A glutamate lies on one strand of the target, a phage tail assembly protein from Psychrobacter, within reach of both chains of an antibody Fv. Around it are neighboring strands, proline-bearing loops and a helix.

Target sequence: MSKDTSAATIEELKEKDDATAPPALPINPDIETVEFDNPIIRGNLTIAEVNINKPKTGALRGLSLADLLKLDVDTVIKLVPRVSTPPLTENEVAALDPADFLSISTAVVGFFASKDQRAKARQEAETAKAEASPTA

Starting antibody: VH: EVQLVESGGGLVQPGGSLRLSCAASGFTSSYISIHWVRKAPGKGLEWVARIILDSFSTRYADSVKGRFTISADTSKNTAYLQMNSLRAEDTAVYYCSRNKGGDFNLMAYWGQGTLVTVSS VL: DIQMTQSPSSLSASVGDRVTITCRASQDIRNVLAWYQEKPGKAPKLLIYSADTLESGVPSRFSGSRSGTDFTLTISSLQPEDFATYYCQQDYRFPLTFGQGTKVEIK

Predicted structure:
Amino acid sequence: MSKDTSAATIEELKEKDDATAPPALPINPDIETVEFDNPIIRGNLTIAEVNINKPKTGALRGLSLADLLKLDVDTVIKLVPRVSTPPLTENEVAALDPADFLSISTAVVGFFASKDQRAKARQEAETAKAEASPTA
Amino acid sequence: EVQLVESGGGLVQPGGSLRLSCAASGFTSSYISIHWVRKAPGKGLEWVARIILDSFSTRYADSVKGRFTISADTSKNTAYLQMNSLRAEDTAVYYCSRNKGGDFNLMAYWGQGTLVTVSS
Amino acid sequence: DIQMTQSPSSLSASVGDRVTITCRASQDIRNVLAWYQEKPGKAPKLLIYSADTLESGVPSRFSGSRSGTDFTLTISSLQPEDFATYYCQQDYRFPLTFGQGTKVEIK
């Protein structure tokens, strides 16, 4: 398909536009980065963001899945240290600002959506971060 | 030893595009973020964008949203800055930097910079 | 956005002088502030992070302090190699922002 075919004029423009468009953003549906409004200060280290890894079934041992899905505070406090990078302590999770605690809890529960659903949602969120003017 | 080497700078006309690369040694899959910071002639440092490896979570300065895209290929130990719709005010030396420890936003290691000139 | 205001914008001092550079945040950033040194033709170098923690390999004549939203970089005895531009930067919230810089010239 050469650039000179008249039947492909719109297709050539689309191909040219596609060739100059930003590449698709990489995504990882099994890791969610959570940004804190109130960072954790650990000595001389500031933890303003944390990666939450998708929990494997083994990380849920000793915990109630039903309680996790209800955002039970004690259950989240016990789980997050098992799935966070850098690893948080239970005391650090318990001391989070409530809005930050909710954000981390929501990230954990979000992993119970399908892999395709998480990948699509992550792609849309990353595209929105790259846009000059999010919709009002 | 952590080393960062930027490349891909050059002369481009307004409205053009460039892709910068940041080749790094010593990448691990934990606690790693890459930042781009620029210094325009006669001006100070300006943070441009950041990516967290593993999650590929990104953040951008308002001045570049919609035009610049940060990405990474961990198999090549390389981060990229795709710069589209370039303007004269994007002329600067572009540095990449890497965090230290579990603080994703502490820019502890820096490359030598690559010059981008946007001129008619 | 959090604005970082440095003062002075430039200064001249002699070798051996005590030099003080200040940086004011437009809102509370706790201690989440770094200081960088930039020399002509070279990449910025991290000097201090978390307001007062000295980076490894940085001479002990450099120090940092915090009082509320005011931050200070001090060079206790200026050396010829300290001729540079110094930047503060907050890494508390996005967008990450730098002060406008302070150029230190040796008399």
């Amino acid at each position: 398909m050469s650039k000179d075919t008249s039947a492909a004029t719109i297709e050539e423009l689309k191909e040219k536009d596609d060739a100059t468009a930003p590449p698709a953003l990489p995504i990882n549906p099994d890791i969610e980065t959570v940004e804190f409004d109130n960072p954790i200060i650990r000595g001389n280290l500031t933890i303003a963001e944390v990666n939450i890894n998708k929990p494997k079934t083994g990380a849920l041992r000793g915990l109630s899945l039903a309680d996790l899905l209800k955002l039970d505070v004690d259950t989240v406090i016990k789980l997050v240290p098992r799935v966070s990078t850098p690893p948080l302590t239970e005391n650090e999770v318990a001391a989070l600002d409530p809005a930050d605690f909710l954000s981390i809890s929501t990230a954990v529960v979000g992993f119970f959506a399908s892999k395709d659903q998480r990948a699509k949602a992550r792609q849309e969120a990353e595209t929105a971060k790259a846009e000059a003017s999010p919709t009002a | 030893e952590v080393q960062l080497v930027e490349s891909g700078g050059g002369l481009v006309q307004p409205g053009g595009s460039l892709r910068l690369s940041c080749a790094a040694s010593g990448f691990t899959s934990s606690y790693i973020s890459i930042h781009w910071v620029r210094k325009a002639p006669g001006k100070g440092l300006e943070w441009v964008a950041r990516i967290i490896l593993d999650s590929f979570s990104t953040r951008y300065a308002d001045s570049v949203k919609g035009r610049f895209t940060i990405s990474a290929d961990t198999s090549k130990n390389t981060a990229y800055l795709q710069m589209n719709s370039l303007r004269a005010e994007d002329t600067a030396v572009y540095y990449c930097s890497r965090n230290k420890g579990g603080d994703f936003n502490l820019m502890a290691y820096w490359g030598q910079g690559t010059l981008v000139t946007v001129s008619s | 956005d959090i604005q970082m205001t440095q003062s002075p914008s430039s200064l001249s001092a002699s070798v051996g002088d005590r030099v003080t550079i200040t940086c004011r945040a437009s809102q509370d950033i706790r201690n989440v502030l770094a200081w960088y040194q930039e020399k002509p033709g070279k990449a910025p170098k991290l000097l201090i992070y978390s307001a007062d923690t000295l980076e490894s390999g940085v001479p002990s004549r450099f120090s940092g302090s915090r009082s509320g939203t005011d931050f200070t970089l001090t060079i206790s005895s200026l050396q010829p190699e300290d001729f540079a531009t110094y930047y503060c930067q907050q890494d508390y919230r996005f967008p990450l922002t730098f002060g406008q810089g302070t150029k230190v010239e040796i008399k």

All structures and effects here are computed, with each effect drawn from a comparison of predicted interfaces and none from experiment. H: and L: mark the antibody's heavy and light chains, each numbered sequentially. Unprefixed residues, such as that glutamate, Glu49, belong to the target. Each trial is compared with the baseline, the best design so far.

What does H:S55M do in CDR-H2? It is predicted to impair binding severely. H:Ser55 rests against Ile31 and hydrogen-bonds to Thr33, whereas the mutant has no reliable placement on the target. Methionine lacks the hydroxyl and may be too long for this spot.

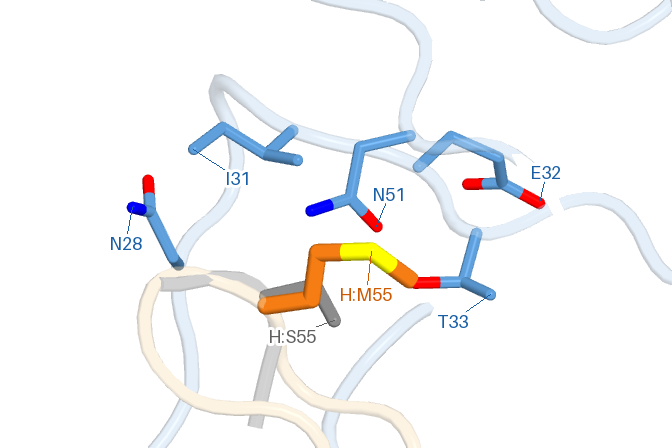
H:S55M, overlaid on the baseline pose near Ile31 and Thr33, with the old side chain gray, the new one orange and target residues blue. Each close-up shows one of several predicted models, with close polar atoms joined by dashes; the discussion ignores those that don't recur across predictions.

How does H:R50T fare? The predicted effect is strongly negative. H:Arg50, in CDR-H2, forms a salt bridge with Glu49. Threonine is short and uncharged, which probably explains why no convincing complex emerges.

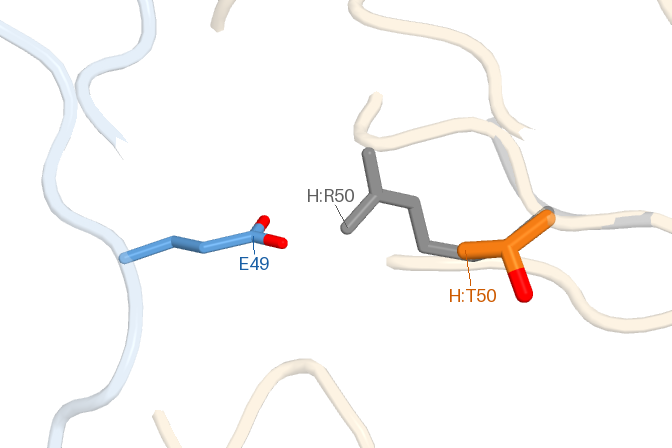
H:R50T, overlaid on the baseline pose beside Glu49.

What happens with H:D103W in CDR-H3? It is predicted to destabilize the complex greatly. H:Asp103 lies against Thr46, but with tryptophan the binding mode becomes uncertain. The large ring may not fit against this strand.

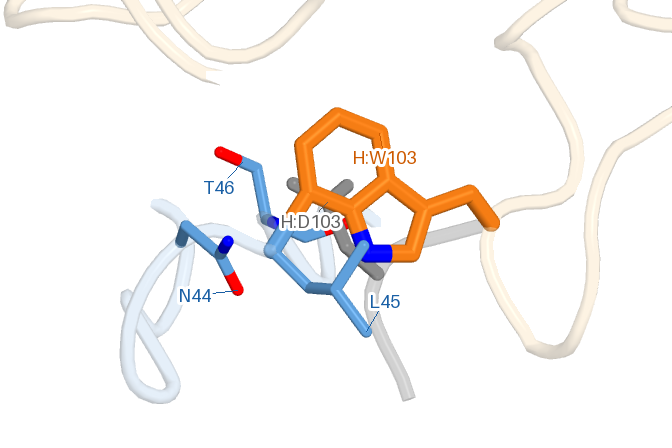
H:D103W with Asn44, Leu45 and Thr46.

And L:F94E in CDR-L3? This is predicted to be highly deleterious. L:Phe94 touches Glu35 and Glu49, and the mutant cannot be docked with confidence. Repulsion from these acidic residues is a likely cause.

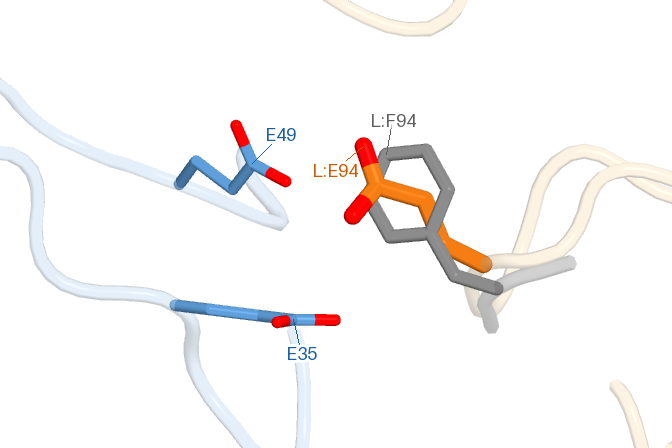
L:F94E, overlaid on the baseline pose near Glu35 and Glu49.

What comes of combining H:S55N, H:F56R, H:S57F and H:F104N? Together they are predicted to impair binding severely. In the baseline, the serines hydrogen-bond to Thr33 and Lys129, H:Phe56 covers Pro26, Ile27 and Asn28, and H:Phe104 meets Glu49 and Asn51. The variant has no dependable pose, and no single mutation can be blamed.

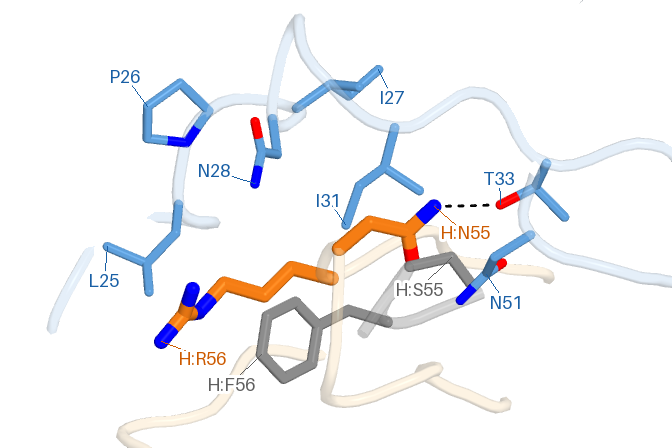
H:S55N and H:F56R near Pro26, Ile27, Asn28, Ile31 and Thr33.

What is the effect of H:F56L alone? It is predicted to be deleterious. Where phenylalanine lies against the Pro26 to Asn28 loop, leucine only grazes it, along with Leu25 and Glu126. H:Asp54 also loses its backbone hydrogen bond to Asn28, and L:Phe94 its contact with Glu35. A broad, flat ring seems to suit this loop better.

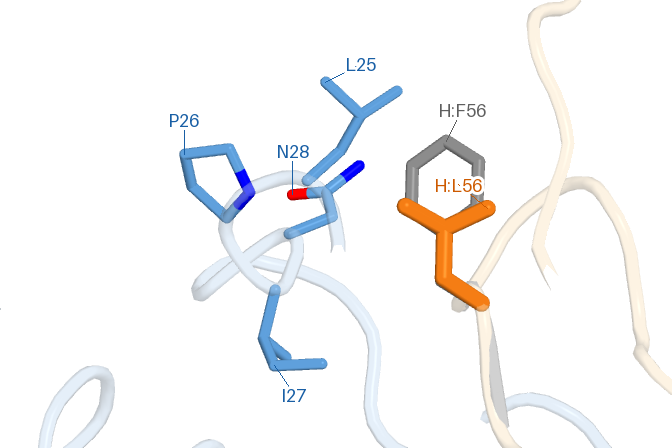
H:F56L beside Leu25, Pro26, Ile27 and Asn28.

How does the complex respond to H:R59P in CDR-H2? The mutation is predicted to destabilize it greatly. H:Arg59 makes a salt bridge with Glu35, and no credible arrangement is found with proline. Lost charge, a constrained backbone or both could be responsible.

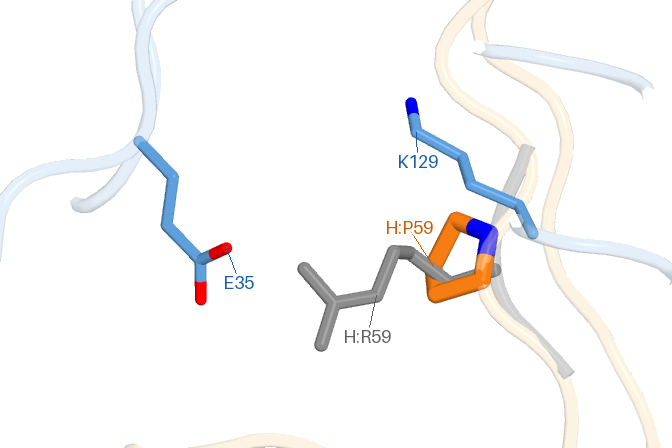
H:R59P, overlaid on the baseline pose near Glu35 and Lys129.

What about H:F56I? The predicted effect is strongly negative. The ring that covers Pro26, Ile27 and Asn28 is gone, and the antibody has no well-defined position. As with leucine, hydrophobicity alone appears insufficient, and branching near the backbone may make the fit poorer still.

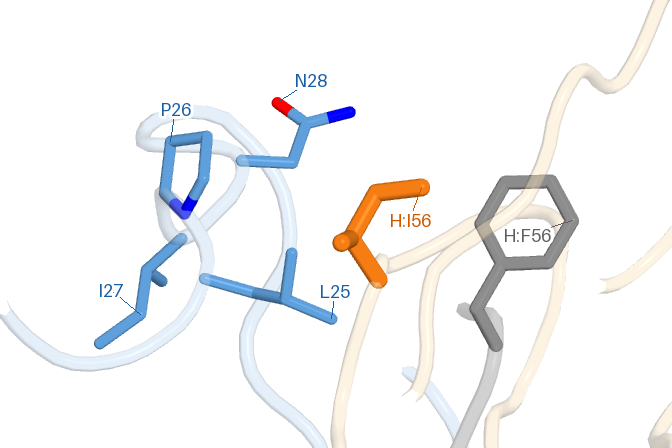
H:F56I beside Leu25, Pro26, Ile27 and Asn28.

How do H:I52Y, H:R59K, H:G102A and L:F94L act together? They are predicted to impair binding. H:Tyr52 keeps the contact with Thr33 and adds a hydrogen bond to Glu49, while H:Lys59 preserves the Glu35 salt bridge. H:Ala102 meets Leu45 and Pro86 more fully than glycine does, but L:Leu94 only brushes Glu35 and Glu49. The pose shifts, and H:Ser57 and H:Thr58 lose their hydrogen bonds to Lys129 and Glu126, respectively. Losses along that helix may outweigh the local gains, though no mutation is isolated.

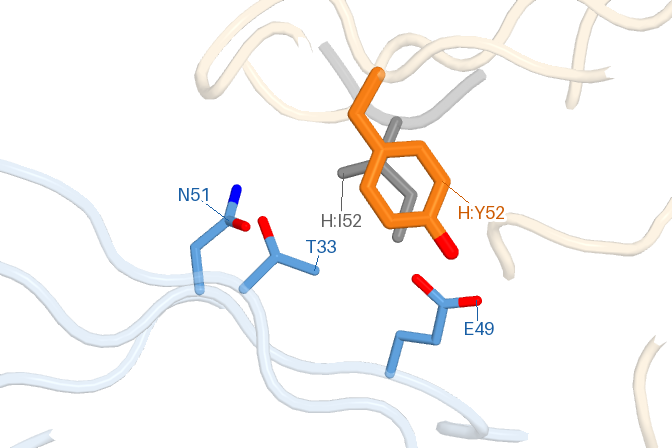
H:I52Y with Thr33, Glu49 and Asn51.

What does L:N31K do in CDR-L1? It is predicted to improve binding, and becomes part of the baseline. L:Asn31 makes only glancing contact with Ile41, whereas lysine hydrogen-bonds to the backbone of Gly43. Its length probably brings a donor within reach of this loop.

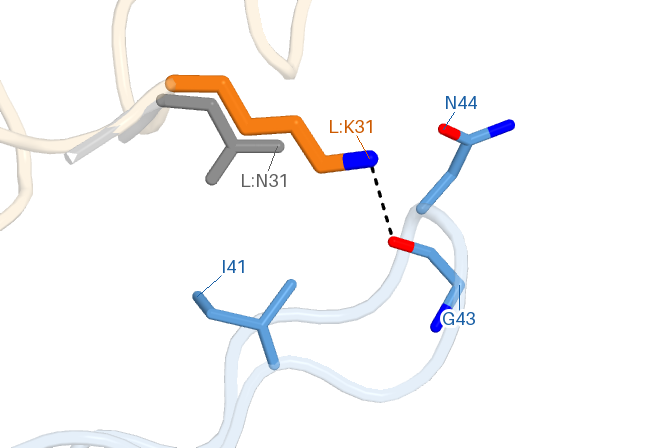
L:N31K with Ile41, Gly43 and Asn44.

How does H:S57P fare in CDR-H2? It is predicted to destabilize the complex. Proline still touches Thr33 but cannot reproduce serine's hydrogen bond to Lys129. The antibody shifts, gaining contacts around Glu49 and Asn51 while giving up others at Asn28 and Ile31. The exchange appears unfavorable.

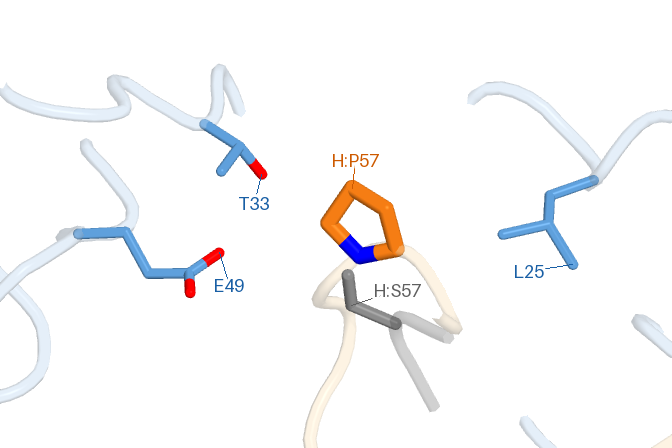
H:S57P near Leu25, Thr33 and Glu49, with the old binder overlaid on the new pose.

And H:S57T at the same position? This is predicted to be highly deleterious. Serine sits between Thr33 and Lys129, and the threonine variant finds no trustworthy pose despite retaining a hydroxyl. The contacts do not explain so large an effect, although the extra methyl group may crowd the site.

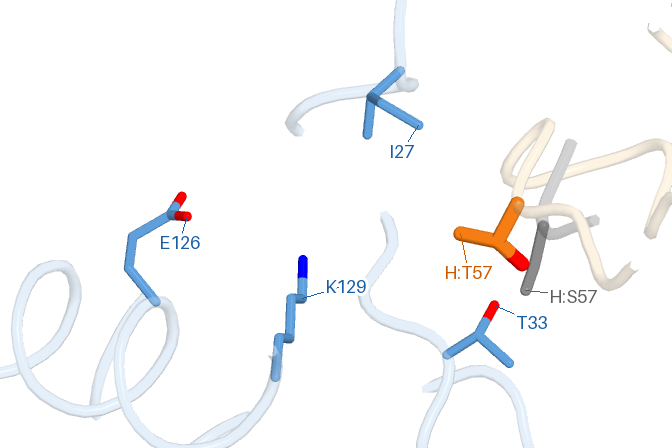
H:S57T with Ile27, Thr33, Glu126 and Lys129.

What follows from H:R50Y, H:S55R, L:T53L and L:Y92R together? The predicted effect is strongly negative. The original side chains supply the Glu49 salt bridge, hydrogen bonds to Thr33 and Asn44, and contact with Pro39. With all of them replaced, the docking is unresolved and their separate contributions are unknown.

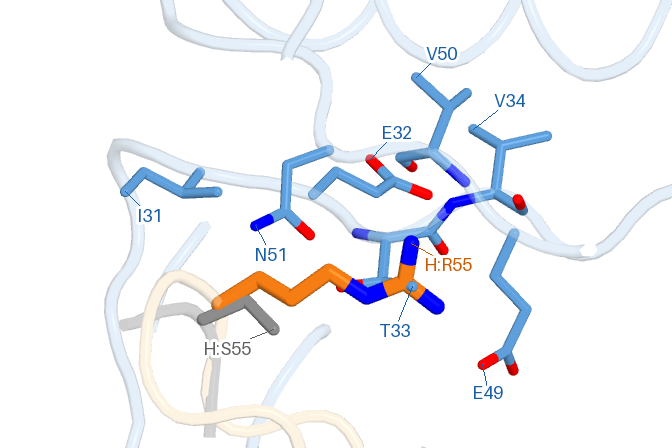
H:S55R, overlaid on the baseline pose near Ile31, Thr33, Glu49 and Asn51.

What happens with H:G102Y in CDR-H3? It is predicted to stabilize the complex, and joins L:N31K in the baseline. Glycine scarcely reaches Leu45 and Pro86, while tyrosine settles against them, plausibly covering nonpolar surface. H:Tyr31 gains a hydrogen bond to the Glu49 backbone, although L:Ser50 loses its bond to the Asn44 backbone and H:Ser57 its contact with Thr33.

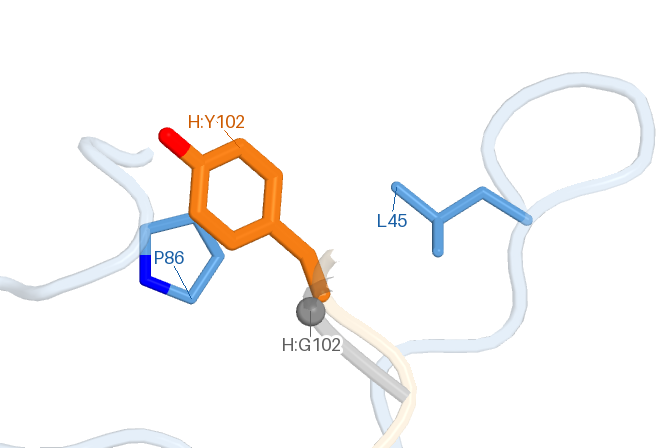
H:G102Y with Leu45 and Pro86.

What does H:R50Y do on its own? It is predicted to impair binding severely. Tyrosine cannot form arginine's salt bridge with Glu49, and the complex is no longer modelled reliably. Since a small and a large neutral replacement fare alike, positive charge is probably what matters.

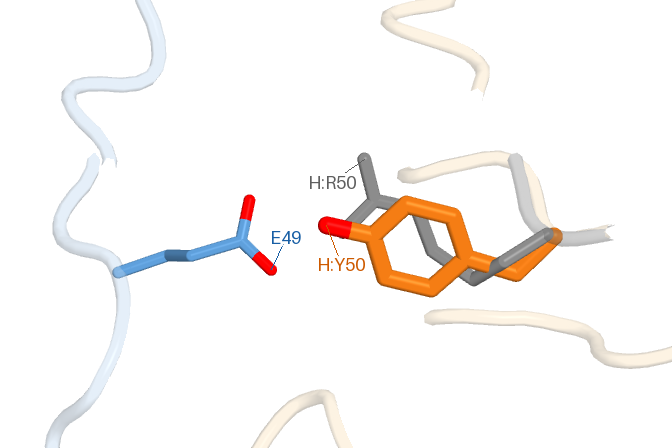
H:R50Y, overlaid on the baseline pose beside Glu49.

How about L:T53Y in CDR-L2? It is predicted to be highly deleterious. Tyrosine touches Asn44 as threonine does, but the pose moves. H:Asp103 gains a hydrogen bond to the Thr46 backbone, while H:Ser57 loses its bond to Lys129 and H:Thr58 its backbone bond to Glu126. The larger ring may displace the antibody enough to loosen its hold on the helix.

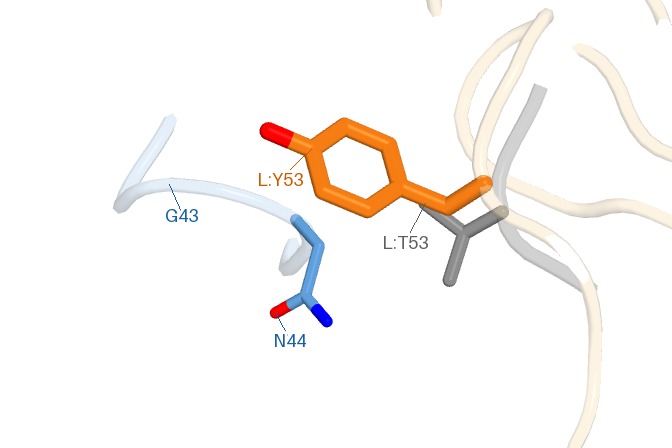
L:T53Y with Gly43 and Asn44.

What comes of H:D54A, H:N105L, L:R30N and L:F94S together? The set is predicted to be beneficial and is carried forward. H:Ala54 keeps the backbone hydrogen bond to Asn28, and L:Asn30 keeps the contact with Ile41. H:Leu105 lies against Ala48 and Glu49, which asparagine only skims. L:Ser94 trades phenylalanine's contacts for a hydrogen bond to Glu49, and H:Arg50 gains a salt bridge with Glu35. Meanwhile, H:Tyr31 loses its bond to the Glu49 backbone and H:Ile52 its contact with Thr33. Better pairing with the glutamates may contribute, but the credit belongs to the group.

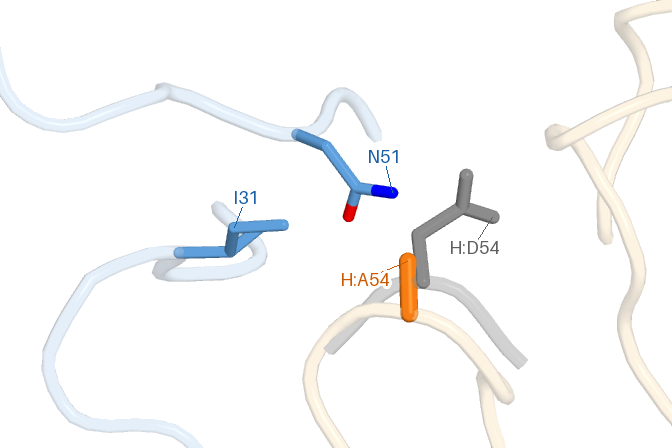
H:D54A with Ile31 and Asn51.

This last design is the best overall. It carries H:D54A, H:G102Y, H:N105L, L:R30N, L:N31K and L:F94S, has a confidently modelled interface, and is predicted to bind far better than the starting antibody.

Final antibody: VH: EVQLVESGGGLVQPGGSLRLSCAASGFTSSYISIHWVRKAPGKGLEWVARIILASFSTRYADSVKGRFTISADTSKNTAYLQMNSLRAEDTAVYYCSRNKGYDFLLMAYWGQGTLVTVSS VL: DIQMTQSPSSLSASVGDRVTITCRASQDINKVLAWYQEKPGKAPKLLIYSADTLESGVPSRFSGSRSGTDFTLTISSLQPEDFATYYCQQDYRSPLTFGQGTKVEIK

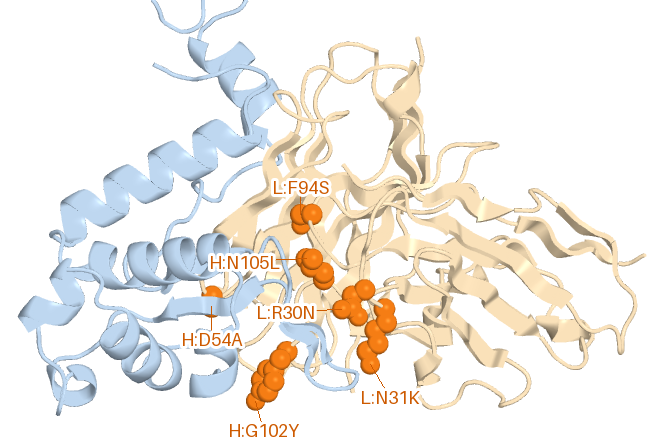
The final complex, with the target pale blue, the binder pale orange and side chains that differ from the start as orange spheres.

For this target, the predictions favor positive charge facing Glu35 and Glu49, supplied by H:Arg50 and H:Arg59. Nearby, L:94 accommodates phenylalanine or, in the final combination, serine. CDR-H2 appears to need small serines at H:55 and H:57, bonding to Thr33 and Lys129, and an aromatic ring at H:56 against Pro26 and Ile27. H:Thr58 adds hydrogen bonds to the helix at Glu126 and Lys129.

Where contact is sparse, the predictions favor more reach: tyrosine at H:102 against Leu45 and Pro86, and lysine at L:31 toward the Gly43 backbone. Leucine at H:105 is supported only as part of a group.

They disfavor neutral replacements at H:50, an acid at L:94, proline at H:57 or H:59, and aliphatic substitutes at H:56. They also argue against added bulk at H:55, H:57, H:103 and L:53, and against changes that gain a local contact while pulling CDR-H2 off the helix.